Interviewer: The site is mostly loop, with exposed backbone, acidic side chains and small hydrophobic patches, so a binder has to satisfy polar groups while finding something to pack against. The target is a DF family (seleno)protein from Microbacterium, possibly a single domain of it.

Target sequence: MNIELLHIAGCPSWVEAGRRVSEALREAGHDGAVLRYRLIQTEEDAAAVQFAGSPTITLNGNDLFPGSDRSDDLACRVYNTPAGLAGMPTVEQIREAITAYVD

Starting minibinder, 91 residues: GERIRVPFEIEKLSDDKLRIRFEFRGREYVFRYDRSQNPLPKEALPGVTAKIERVSPNRYRGSIFFPPPDPNDPRRNDPAYINALIVRQYQ

Predicted structure:
């Protein structure tokens, strides 16, 4: 299982997003999974992966939250959460997405 | 009380897609917003207003005004919250 957090310098939420991914992995029973970080610096970097704005979380190279269009724009991403639009998904949203993917 | 003012620009990319740019606390943020992916209901929020003017066919400038962050609501420090306020006022 290969899990990555794709991020840009202009969207600082990646630090907390990484913590949430790690917590979600632990809650889903994937304590041994390693979260890798990928800094997207250019539109060419974004085009090489399934980037949909910062942060994007991929599992085996696929966007964990499919429904957002891929984008070469170096821009921040919004997530729809129970508390409204936010810059990252909740721990519960990530855990549920991991569980649904591996099921 | 006192409200925070954030100047912004909007570029209309298509009927459902916006590119929104603003500076907040010394940092510039660029968002892509897609109504078809993340719809927001048109709803007035207490203490939130905007002044928006169209500067060309697909471009707008303005300022969003909103209350200071509630310390117990971490969303209020999230630039995505400001983006959502702008989108609600644009619609």

How do they meet?

Designer: All structures here are computed, and so is every judgement that a change strengthens, weakens or preserves binding. The binder's third strand runs along the target's D73 to V78 stretch, with a backbone hydrogen bond from binder V30 to target C76. The following loop and the helix gather around target L85.

Interviewer: The first mutant is A80V, in the binder's helix, where the alanine rests on target A86. Give me a call: keep, cut, or indifferent?

Designer: Keep; predicted binding improves. Valine reaches target V78 and L85 as well as A86, and binder Y33 picks up V78. Binder Q37 and R75 lose their hydrogen bonds to the target's backbone, but the branched side chain probably compensates by filling the hydrophobic patch better. This becomes the running best.

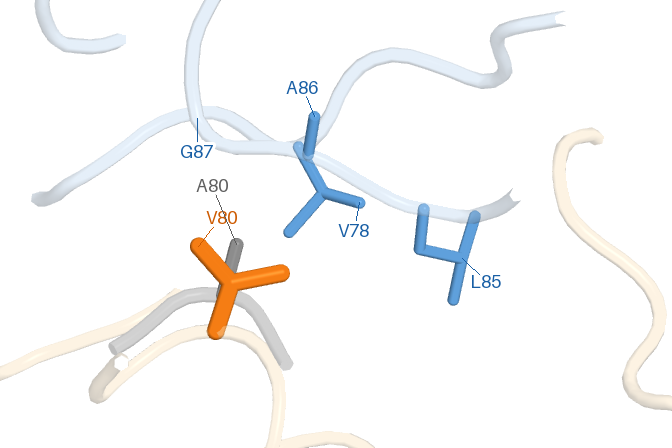
Binder A80V beside target V78, L85, A86 and G87, with the old side chain gray, the new one orange and target residues blue. In every panel, a dashed line is a polar contact in that particular model; only those that persist from model to model count as bonds in the text.

Interviewer: Binder R19, on the second strand, forms a salt bridge with target D73. If we make R19E, do we lose affinity?

Designer: Yes, predicted affinity falls sharply, and the model cannot place the binder reliably. Reversing the charge likely turns attraction to the aspartate into repulsion. R19 stays.

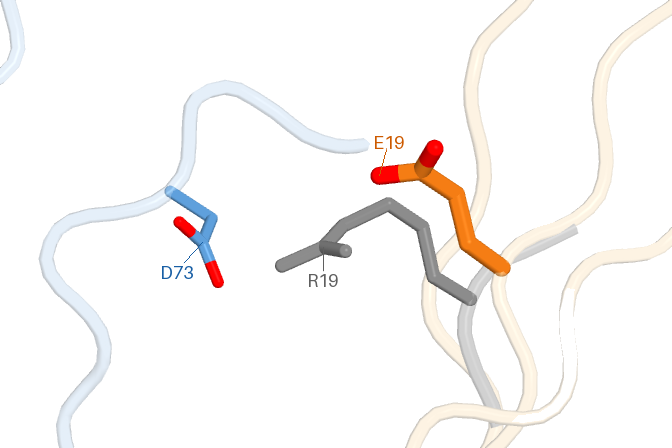
Binder R19E with target D73.

Interviewer: On the third strand, binder R32 lies against target D73, pairs with its charge and hydrogen-bonds to S71. Say what R32K does to the interaction.

Designer: It loosens the modelled interaction greatly. Lysine retains the D73 contacts but not the S71 bond. Binder R27 gains target P12, while Y33 loses V78 and both Y33 and N38 lose L85. Charge alone seems insufficient: arginine's broad guanidinium can serve several partners at once. We retain it.

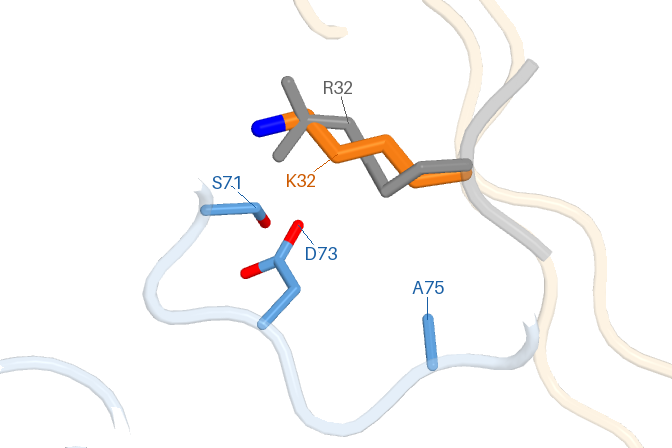
Binder R32K with target S71, D73 and A75.

Interviewer: Binder P39, in a loop, has no stable target contact, and N83, in the helix, grazes target V78. How is the thermodynamic favourability of binding affected by P39E+N83L?

Designer: It goes up in the prediction. The backbone of E39 hydrogen-bonds to target N80, plausibly because replacing proline frees an amide NH. L83 still only brushes V78. Binder R32 adds a backbone bond to target C76, while Y33 loses V78 and L85. Neither change can claim the gain alone, and both join the running best.

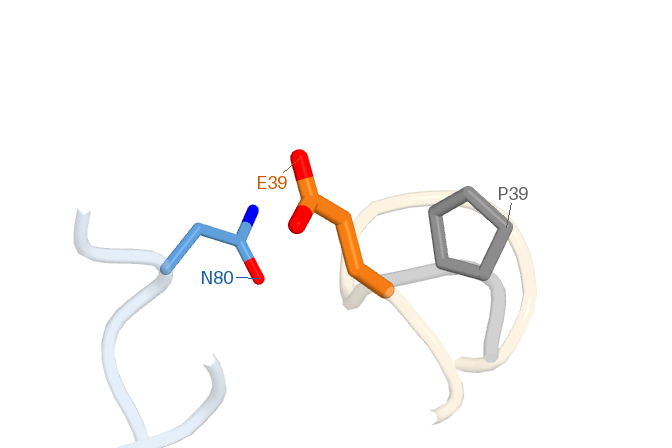
Binder P39E with target N80.

Interviewer: On the binder's third strand, E28 skims target G10 and F31 sits against C76 and V78. True or false: E28V+F31N would outperform the running best.

Designer: False, it is predicted to underperform badly, with no dependable binding arrangement. I suspect that a small polar asparagine cannot cover the hydrophobic surface the ring covers, though E28V may contribute. Both are dropped.

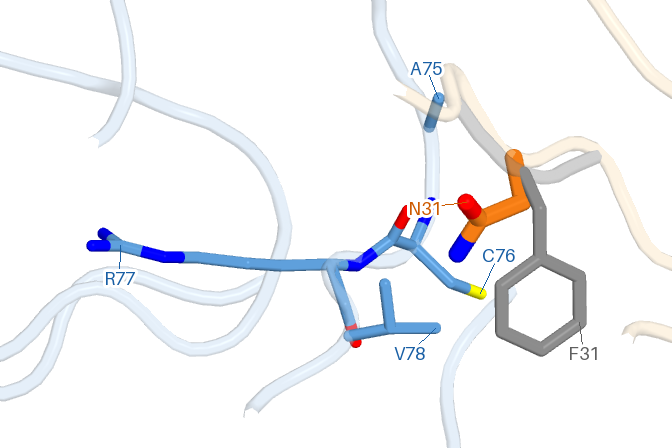
Binder F31N, laid onto the earlier design's pose, with target A75, C76, R77 and V78.

Interviewer: F31H+E39N alters that same ring over target C76 and V78, plus the binder residue whose backbone bonds to target N80. Keep, cut, or indifferent?

Designer: Cut; predicted binding is far worse, and the complex has no convincing pose. Histidine is aromatic but smaller and more polar, so a ring alone may not be enough. With E39N alongside, the blame cannot be assigned.

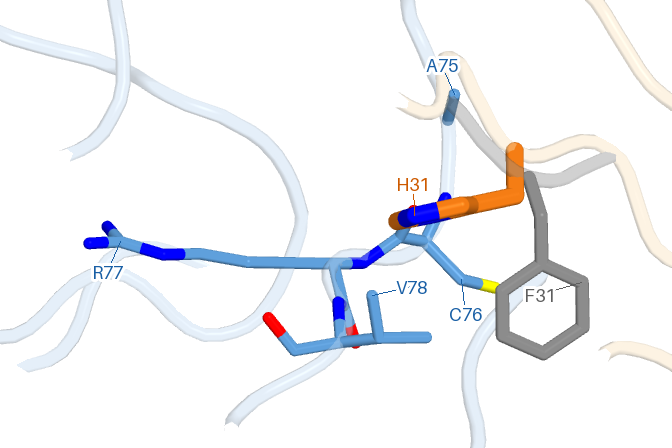
Binder F31H, superimposed on the earlier design's pose, with target A75, C76, R77 and V78.

Interviewer: R19Q+F31E involves the binder's salt bridge to target D73 and its contact with C76 and V78. Do we lose affinity?

Designer: Yes, expected affinity falls steeply, again without a reliable placement. Glutamine cannot form the salt bridge, and glutamate would put a charge against a nonpolar patch. Either could be responsible. These polar replacements for F31 all point the same way, but each comes with another change. The running best stands.

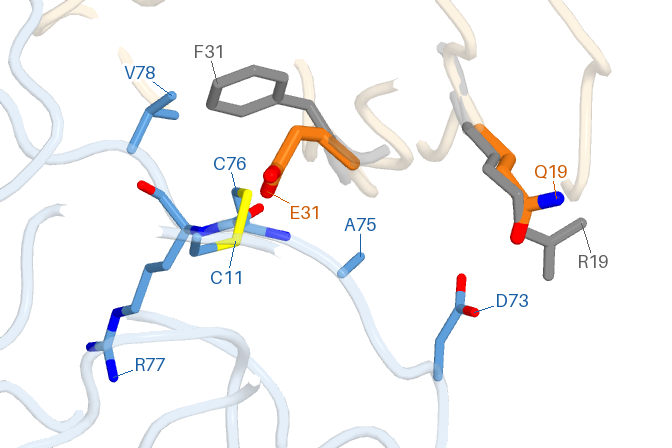
Binder F31E and R19Q, laid onto the earlier design's pose, with target C11, D73, A75, C76, R77 and V78.

Interviewer: Binder A44 and P57 sit in loops, neither in steady contact with the target. What does A44P+P57E do to the interaction?

Designer: It tightens the predicted interaction. Neither new residue engages the target, yet binder Y33 regains target L85, Q37 settles against G67, and N38 hydrogen-bonds to the V78 backbone. Proline might stiffen the loop that carries Q37 and N38, but that is conjecture, and the changes are not separated. Both enter the running best.

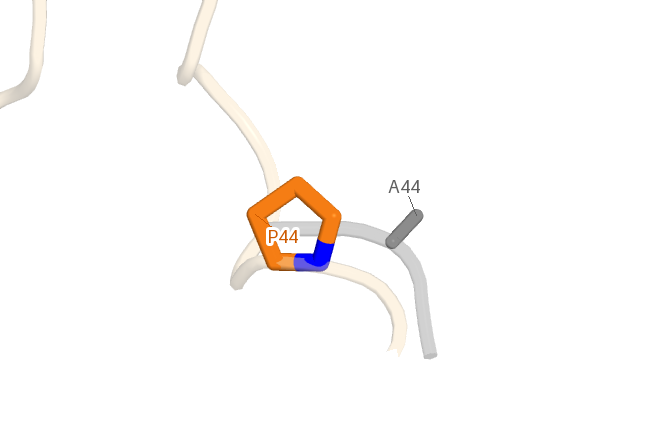
Binder A44P, with no target residue close enough to draw.

Interviewer: Flanking that proline, binder E43 and L45 also lack lasting target contacts. How does E43P+L45E affect the favourability of binding?

Designer: It is essentially unaffected in the model. Both positions remain off the target, and binder Y33 slips from target L85 at no evident cost. This stretch appears to tolerate the pair, but we do not adopt it.

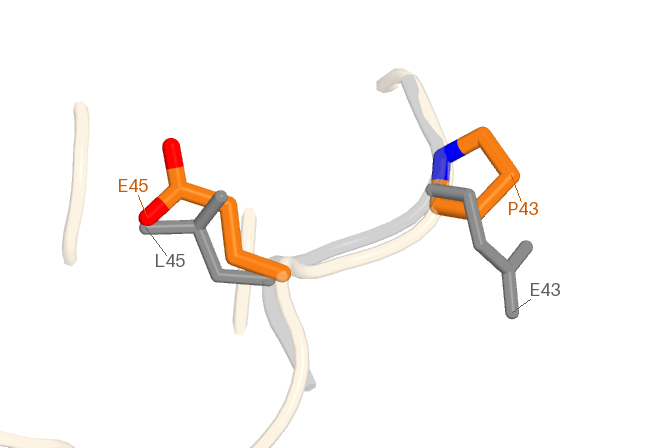
Binder E43P and L45E, with no target residue near enough to show.

Interviewer: Binder R25, in the loop before the third strand, makes no consistent target contact. True or false: R25Q would outperform the running best.

Designer: False, it would underperform by a wide predicted margin. Glutamine has no steady contact either. Binder Y33 gains target V78, but N38 loses its packing and hydrogen bond there, and Q37 loses a backbone bond to target N80. The positive charge may help near an acidic target, though the contacts do not explain these distant losses. R25 stays.

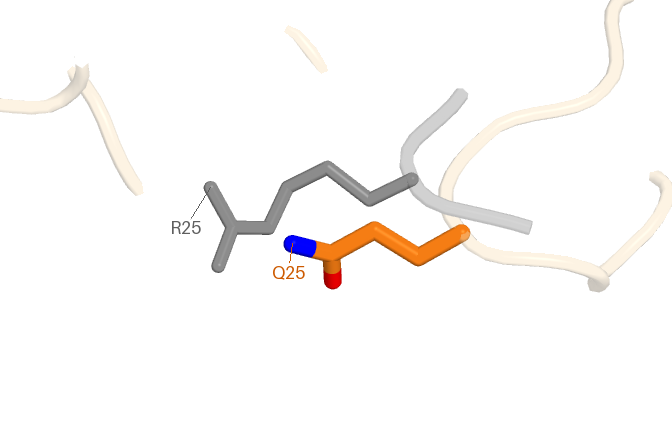
Binder R25Q, with no target residue within drawing range.

Interviewer: Binder K51, on the fourth strand, and R75, in a loop, have no steady target partner in the running best. Your call on K51E+R75A?

Designer: Cut; computed binding worsens. Neither replacement engages the target. Binder R27 gains a hydrogen bond to the backbone of target A9, and Y33 loses L85. The more negative binder may suit the acidic target less, but no direct contact accounts for the drop.

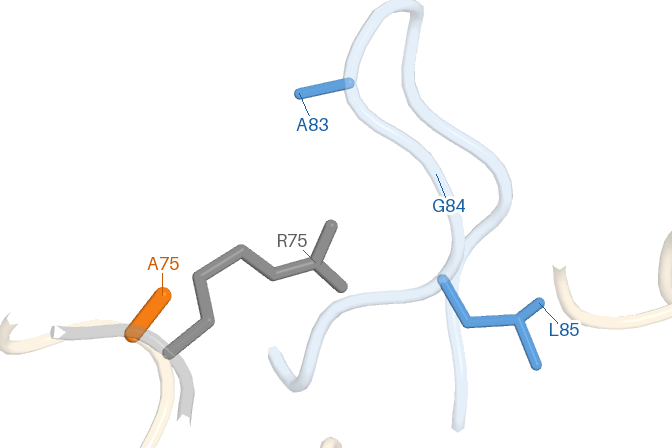
Binder R75A with target A83, G84 and L85.

Interviewer: Now R75A is paired with a change at binder F66, on the fifth strand and likewise without a stable target contact. With F66P+R75A, do we lose affinity?

Designer: No, predicted affinity is about the same, and so are the contacts. R75 looks dispensable here, which casts suspicion on K51E in the previous mutant without proving it. The running best is unchanged.

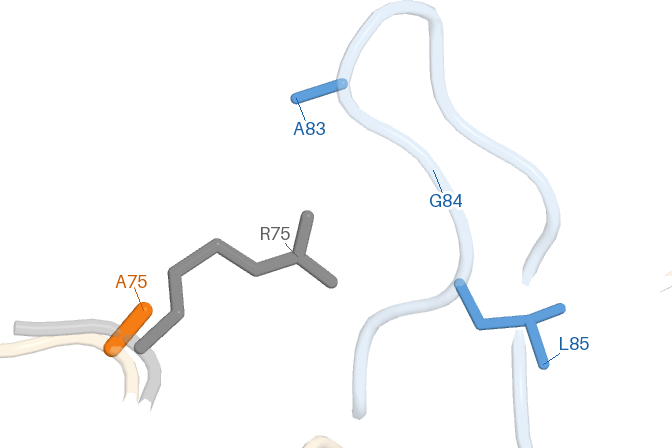
Binder R75A, here from the mutant with F66P, beside target A83, G84 and L85.

Interviewer: Binder E39 bonds through its backbone to target N80 and nestles against N80, G84 and L85. Binder V80 covers target L85 and A86. Say what E39N+V80R does to the interaction.

Designer: It loosens the predicted interaction drastically, leaving no trustworthy pose. A long, charged arginine probably fits poorly where valine sits snugly. But E39N appears in another heavily penalised mutant too, so it may share responsibility. Neither is kept.

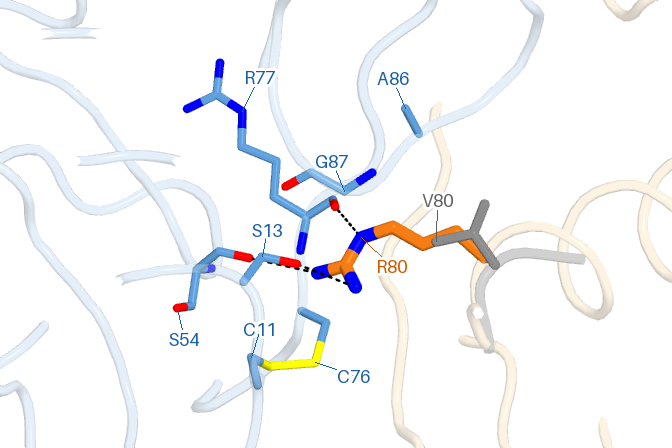
Binder V80R with target C11, S13, S54, C76, R77, A86 and G87.

Interviewer: In the running best, binder L83 leans on target V78 from the helix. How is the favourability of binding affected by L83M?

Designer: It goes down in the calculation. Methionine still meets V78, binder R32 gains packing against target S71, and N38 trades its bond with the V78 backbone for one with N80. However, Y33 loses target L85 and Q37 loses G67. Branched leucine may brace the region better than flexible methionine, so it stays.

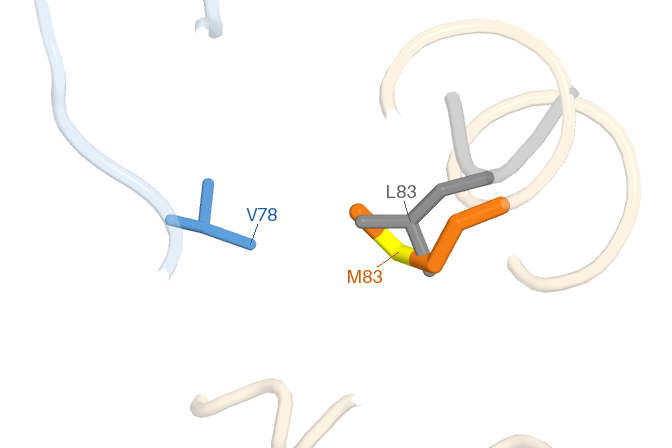
Binder L83M with target V78.

Interviewer: Binder L13, on the first strand, has no regular target contact. True or false: L13F would outperform the running best.

Designer: False, it is expected to underperform. The ring only just reaches target D73, while binder Q37 loses G67 and N38 loses its hold on V78. The added bulk might shift the binder slightly, with little to gain beside an aspartate. We leave it out.

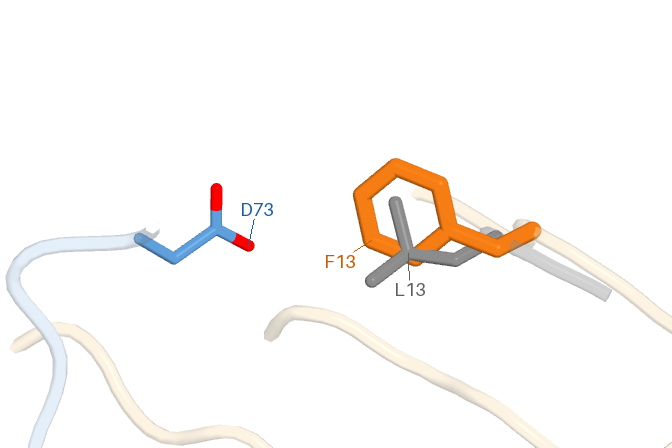
Binder L13F with target D73.

Interviewer: In the loop after the third strand, binder N38 touches target V78 and hydrogen-bonds to its backbone. N38W: keep, cut, or indifferent?

Designer: Cut; predicted binding worsens greatly. Tryptophan lies against target L85 instead, giving up both V78 contacts. Binder R32 loses its bond to target S71, and Q37 loses G67 and N80. The large ring apparently disturbs a polar network that the small amide fits.

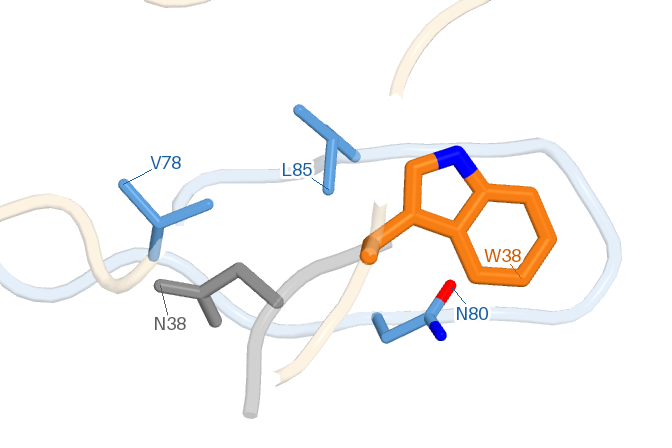
Binder N38W with target V78, N80 and L85.

Interviewer: Which design comes out best overall?

Designer: The one carrying P39E+A44P+P57E+A80V+N83L. Its predicted binding is far better than that of the starting design, and its interface is modelled with confidence.

Final sequence: GERIRVPFEIEKLSDDKLRIRFEFRGREYVFRYDRSQNELPKEPLPGVTAKIERVSENRYRGSIFFPPPDPNDPRRNDPVYILALIVRQYQ

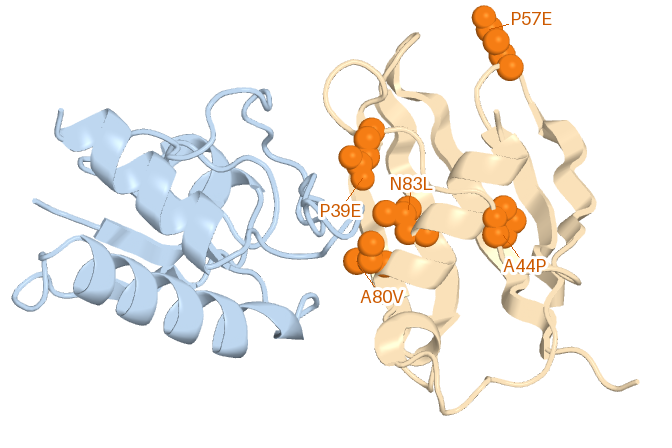
The whole final complex, with the target pale blue, the binder pale orange and side chains that differ from the start as orange spheres.

Interviewer: So what does this target want from a binder?

Designer: The predictions favor a strand whose backbone pairs with target C76, as binder V30 and R32 do, with positive side chains facing the nearby acids. Binder K17 meets target D69, R19 meets D73, and R32 lies against D73 while bonding to S71, a job for which lysine is a poor substitute.

They also favor well-fitted hydrophobic side chains over target C76, V78, L85 and A86: phenylalanine at binder position 31, valine at 80 and leucine at 83, with Y33 and P41 adding cover on L85. In the binder's loop, they favor polar Q37 and compact N38 for bonding to target backbone, and a non-proline residue at 39, here glutamate, whose backbone can reach target N80.

The models argue against an acid at binder position 19, extra bulk at 13 or 38, and methionine at 83. Polar residues at 31 and arginine at 80 look unfavourable too, though that evidence comes from paired changes. Finally, they favor keeping binder R25, which matters to predicted binding despite having no steady contact with the target.